# Side-chain changes in a nanobody modelled against a tail assembly chaperone

An asparagine, set in a helix directly after a phenylalanine, is the most distinctive residue of the site considered here: a polar side chain on the edge of a largely hydrophobic surface. The target is the tail assembly chaperone from Arequatrovirus, or possibly one domain of it, and the binder is a nanobody of 123 residues. All structures and outcomes below are computed, and remain plausible but untested predictions.

Target sequence: MASYSLDDIRAAADAKYSSTDITVDEKTTARLLNPLRLSKEKREELQGIQDRMDSEGVDQEALLAEAIMIVVDHPVKGKALLKAVAGDLAVLAQIFNTYIEGAQVGEASASAA

Starting nanobody: QVQLVESGGGLVQAGGSLRLSCAASESISSFNLMGWFRQAPGPEREFVATIGTFLGFRYYRNSVKGRFTISRDNAKNTVYLQMNNMKPEDTAVYYCAAAGSATFPDSEDYDYWGQGTQVTVSS

Numbering is sequential along each chain and follows no antibody scheme. At the start, the binder's CDR2 lays Phe54, Leu55, Phe57 and Tyr59 against the target's helices, with Arg58 adding hydrogen bonds. Leu33 of CDR1 and Ala102 of CDR3 meet the asparagine, target Asn97, and framework Arg72 forms a salt bridge with target Asp54. Each mutant is made from the running best, initially this design, and every change is in the binder.

## Gly56→Gln

For the Gly56→Gln mutant, predicted affinity falls relative to the running best. Gly56, in CDR2, only grazes target Met53 and Gln60, and with glutamine the model cannot place the binder reliably. Glycine may be needed because it leaves room or permits a backbone turn that other residues resist. The change is dropped.

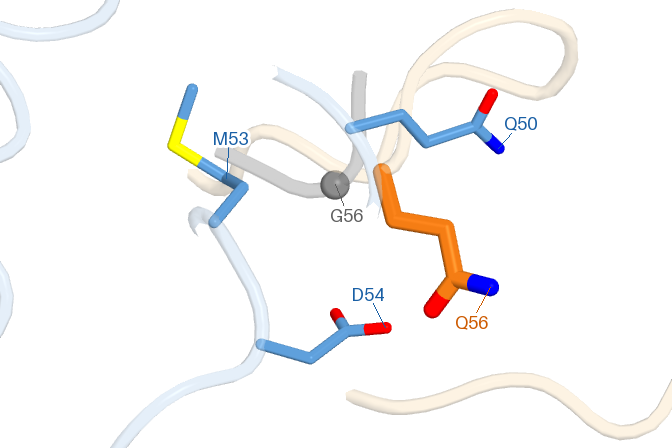
Gly56→Gln near target Gln50, Met53 and Asp54, with the old side chain in gray, the new one in orange and target residues in blue. Dashes in these pictures mark polar contacts in a single prediction; the text counts only contacts that most of the models share.

## Phe57→Leu

The way I see it, Phe57→Leu is a loss for predicted binding. The CDR2 ring rests against target Met53, Leu64 and Ala93, whereas the leucine mutant has no dependable bound structure. Leucine is also hydrophobic, so the size or flat shape of the ring probably matters. Phe57 stays.

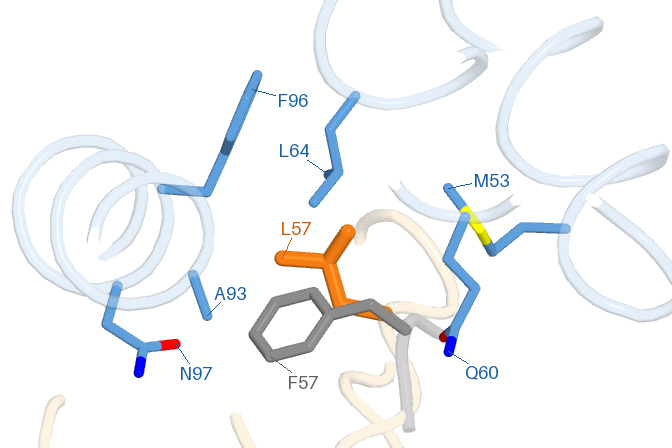
Phe57→Leu among target Met53, Leu64, Ala93, Phe96 and Asn97.

## Ser27→Pro + Arg58→Phe

Relative to the running best, Ser27→Pro + Arg58→Phe weakens the modelled association and leaves the binder's placement uncertain. Ser27, in CDR1, has no lasting contact with the target. Arg58, in CDR2, hydrogen-bonds to the backbone of target Met53, while its own backbone bonds to target Gln60. A phenylalanine side chain cannot donate such a bond, but proline could also distort CDR1, so the cause is unresolved. Neither change is kept.

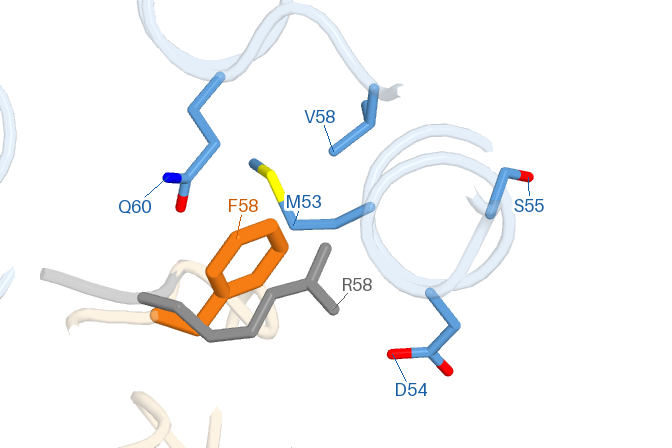
Arg58→Phe beside target Met53, Asp54, Ser55, Val58 and Gln60.

## Asn32→Met

As for Asn32→Met, the binder is predicted to bind about as well as before. In CDR1, Asn32 only brushes target Asn97, Ile100 and Glu101, and methionine settles against them. Elsewhere, binder Phe54 gains target Phe96 and binder Leu55 gains target Ile49, while binder Tyr59 loses target Ala90. The added contact brings no net benefit, and the running best stands.

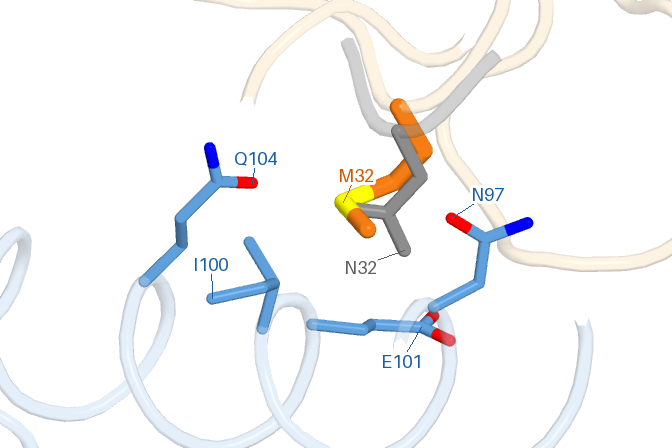
Asn32→Met beside target Asn97, Ile100, Glu101 and Gln104.

## Asn32→Lys + Thr103→Leu

Consider Asn32→Lys + Thr103→Leu: the expected affinity is lowered relative to the running best. Both original residues are peripheral, with Thr103 of CDR3 skimming target Gln94 and Asn97. Lysine might in principle pair with target Glu101, but no trustworthy complex emerges. The old contacts do not reveal which change is responsible, and both are discarded.

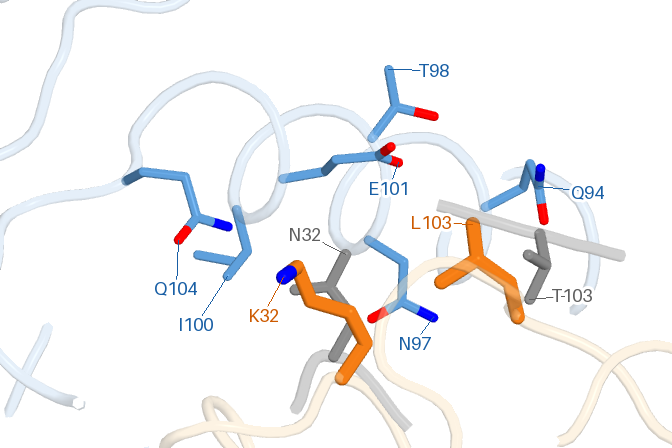
Asn32→Lys + Thr103→Leu near target Gln94, Asn97, Thr98, Ile100 and Glu101.

## Phe54→Tyr

For the Phe54→Tyr mutant, computed affinity stays level. Tyrosine preserves this CDR2 position's contacts with target Leu46 and Ile100 and its backbone hydrogen bond to target Gln50. It also reaches target Phe96, and binder Leu55 picks up target Ile49. The hydroxyl finds no hydrogen-bond partner on the target, which suggests that the shared ring does the work. Phe54 is retained.

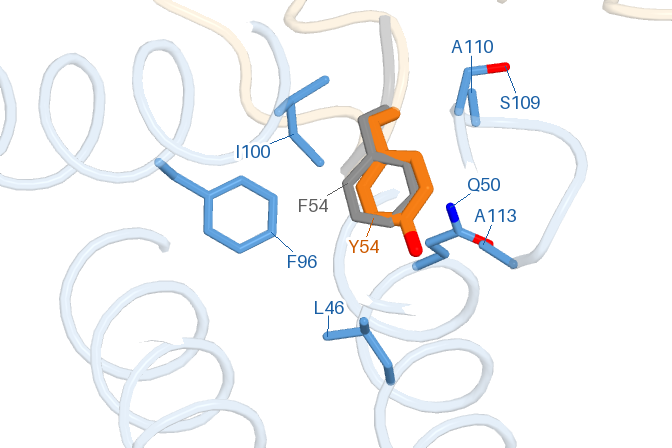
Phe54→Tyr among target Leu46, Gln50, Phe96 and Ile100.

## Leu33→His

I read Leu33→His as a gain for predicted binding. Leucine lies against target Asn97, and histidine actually touches it less. The new contacts come from elsewhere in the binder: Asn32 now leans on target Asn97, and the backbone of Ala102 hydrogen-bonds to it. The benefit therefore seems indirect, perhaps because histidine lets CDR1 and CDR3 settle around the asparagine. This mutant becomes the running best.

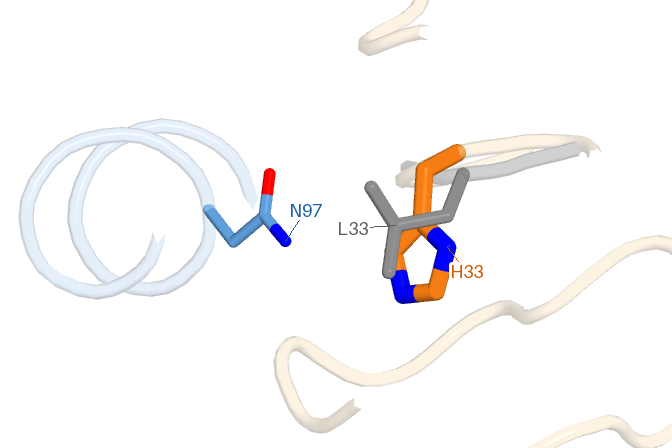
Leu33→His next to target Asn97.

## Asn32→Val

Relative to the running best, Asn32→Val strengthens the modelled association. With His33 in place, binder Asn32 contacts target Asn97 and hydrogen-bonds to its backbone. Valine gives up that bond but nestles against target Asn97, Ile100 and Glu101.

Methionine reached the same residues without benefit, so contact alone is not the explanation. A compact, branched side chain may lose less freedom on binding, although methionine was tried before His33 was present. Val32 is carried forward with His33.

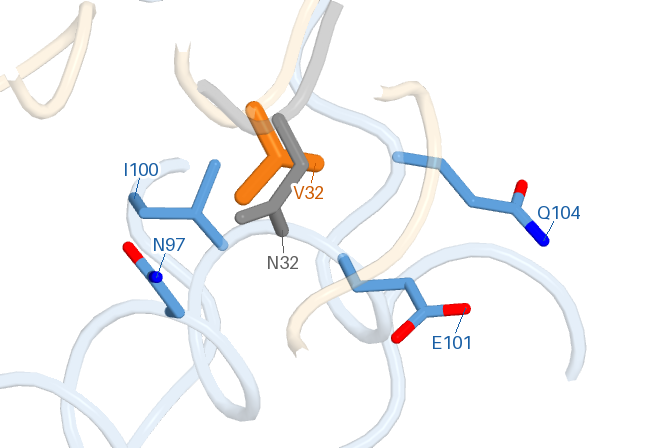
Asn32→Val beside target Asn97, Ile100, Glu101 and Gln104.

## Ala102→Phe

As for Ala102→Phe, predicted binding ends up far worse. Ala102 sits close against target Asn97 and Thr98, and its backbone hydrogen-bonds to target Asn97 and Glu101. With phenylalanine, the model finds no convincing complex. A bulky ring probably prevents the close approach of CDR3 that those bonds require, and alanine remains.

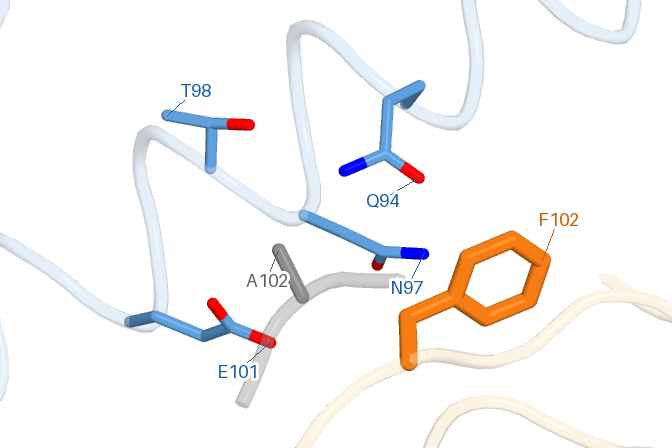
Ala102→Phe against target Gln94, Asn97, Thr98 and Glu101.

## Phe54→Met

With Phe54→Met, the expected affinity is sharply lowered. In the running best, the ring lies against target Leu46, Phe96 and Ile100, and the backbone bonds to target Gln50. Methionine leaves the binding mode unresolved. Since tyrosine was tolerated, this patch appears to favor a rigid aromatic ring over a flexible hydrophobic chain. The change is rejected.

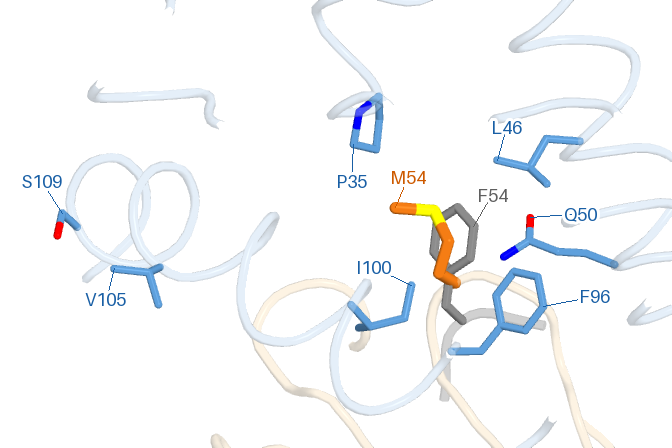
Phe54→Met among target Pro35, Leu46, Gln50, Phe96 and Ile100.

## Thr103→Lys

For the Thr103→Lys mutant, predicted affinity holds steady. Threonine and lysine both make only glancing contact with target Gln94. This CDR3 side chain probably faces mostly solvent, where a charge is easily accommodated but contributes little. The running best keeps Thr103.

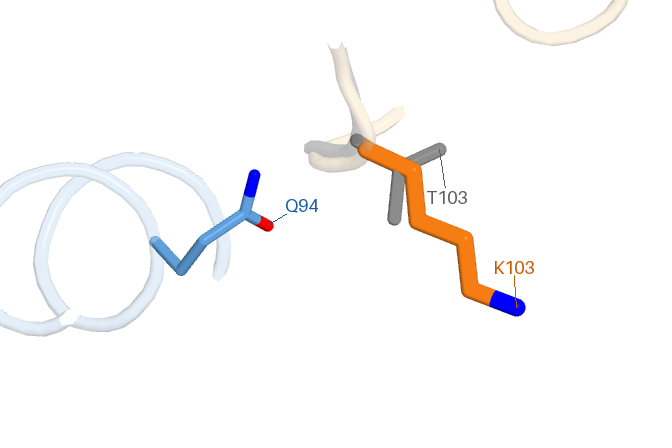
Thr103→Lys near target Gln94.

## Leu55→Pro + Ala102→Met

To my eye, Leu55→Pro + Ala102→Met is a heavy loss for predicted binding. Binder Leu55 now rests on target Ile49, Met53 and Phe96, while binder Ala102 holds CDR3 against target Asn97, Thr98 and Glu101. The double mutant cannot be positioned with any certainty. Proline would shorten a hydrophobic contact and constrain CDR2, and methionine may crowd position 102 as phenylalanine seemed to. Either could suffice, and neither is kept.

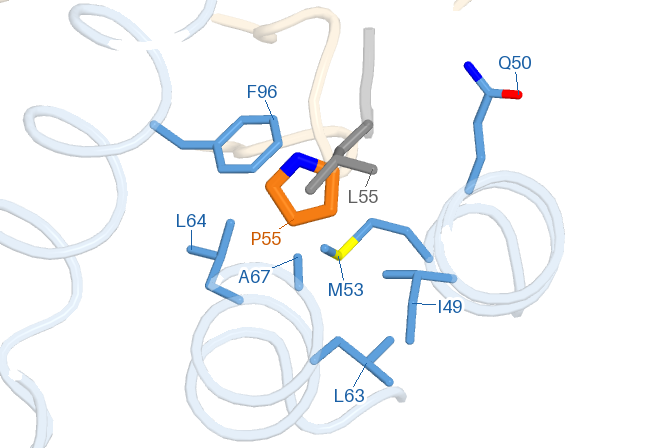
Leu55→Pro, laid onto the earlier design's pose, among target Ile49, Met53, Leu64 and Phe96.

## Arg58→Lys

Relative to the running best, Arg58→Lys greatly weakens the modelled association. Arginine's hydrogen bonds with the target's Met53 backbone and Gln60 give way to an ill-defined complex. Because lysine keeps the positive charge, the likely requirement is the reach and hydrogen-bonding geometry of the guanidinium group, which phenylalanine also lacked. Arg58 stays.

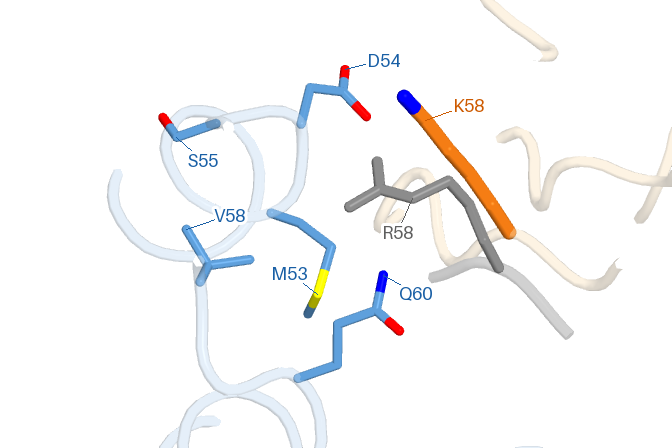
Arg58→Lys beside target Met53, Asp54, Ser55, Val58 and Gln60.

## Phe54→Arg + Arg58→Lys

As for Phe54→Arg + Arg58→Lys, the binder is expected to bind far worse, again without a credible bound structure. Arginine at position 54 replaces the ring that met target Leu46, Phe96 and Ile100 with a charge, which is chemically unpromising. However, Arg58→Lys alone already causes a large predicted loss, so the pair says little about position 54. Both changes are dropped.

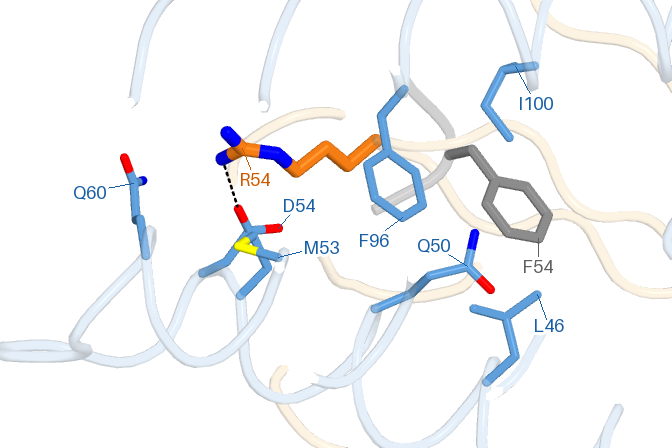
Phe54→Arg near target Leu46, Gln50, Phe96 and Ile100.

## Leu55→Ile + Phe57→Tyr

Consider Leu55→Ile + Phe57→Tyr: the computed affinity is raised by a large margin. Isoleucine keeps leucine's contacts with target Met53 and Phe96 and exchanges target Ile49 for Leu64. Tyrosine retains the ring's contacts with target Leu64, Ala93 and Asn97, lets go of Met53, and adds a hydrogen bond to Asn97. Binder Phe54 also extends to target Pro35 and Tyr99.

A hydroxyl suits the place where the hydrophobic surface meets the asparagine, and the branched isoleucine may help reseat CDR2. Neither change is tested alone, so the credit belongs to the pair, which joins His33 and Val32 in the running best.

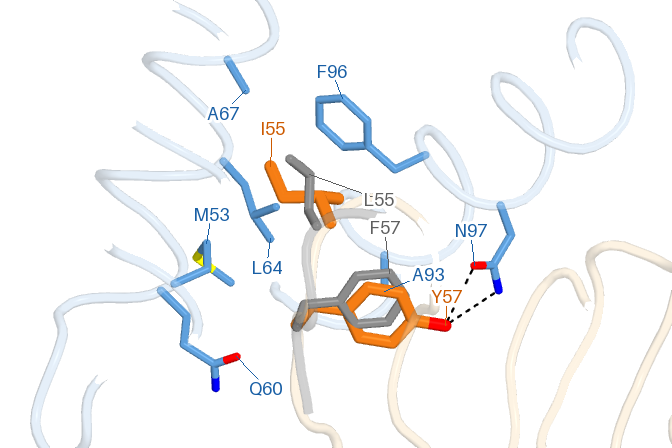
Leu55→Ile + Phe57→Tyr among target Met53, Leu64, Ala93, Phe96 and Asn97.

## Ile55→Met

For the Ile55→Met mutant, predicted affinity is essentially unchanged. Methionine keeps target Leu64 and Phe96, loses Met53, and stretches to Leu46, Ile49, Gln50 and Ala67. The hydrophobic pocket seems to accept either shape, and the wider reach may be offset by the cost of ordering a flexible chain. Ile55 is retained.

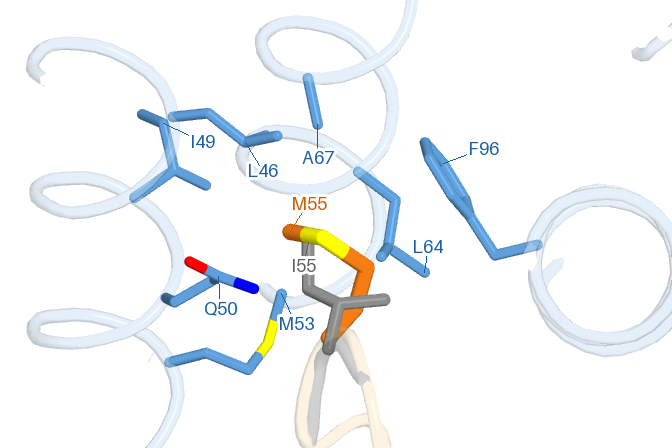
Ile55→Met among target Leu46, Ile49, Gln50, Met53, Leu64, Ala67 and Phe96.

## What the target asks of a binder

The best design overall carries Asn32→Val + Leu33→His + Leu55→Ile + Phe57→Tyr. It is predicted to bind far better than the starting nanobody, and its interface is modelled with confidence.

Final nanobody: QVQLVESGGGLVQAGGSLRLSCAASESISSFVHMGWFRQAPGPEREFVATIGTFIGYRYYRNSVKGRFTISRDNAKNTVYLQMNNMKPEDTAVYYCAAAGSATFPDSEDYDYWGQGTQVTVSS

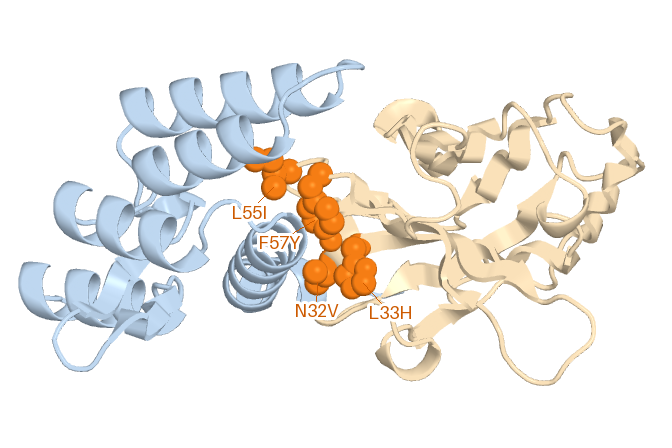
The whole final complex, with the target in pale blue, the binder in pale orange and the side chains that differ from the start as orange spheres.

The predictions favor a binder whose CDR2 covers the hydrophobic surface around target Phe96. Binder position 54 suits an aromatic ring against target Leu46 and Ile100, and position 55 suits isoleucine or methionine beside target Leu64. Position 57 prefers a ring, with tyrosine, alongside Ile55, the best found. Position 58 calls for arginine, which in the final model bonds to the backbone of target Met53 and Ser55. The contacts of binder Tyr59 with target Leu89 and Ala90, and of binder Arg72 with target Asp54, are present at both start and finish, but neither position is varied.

Around target Asn97, the predictions favor a compact hydrophobic valine at binder position 32, histidine at 33, and a small alanine at 102 that lets the backbone form hydrogen bonds. Position 103 accepts lysine without gain. They argue against enlarging the binder's Gly56 or Ala102, trading its rings at 54 and 57 for aliphatic chains, and treating lysine as a substitute for Arg58.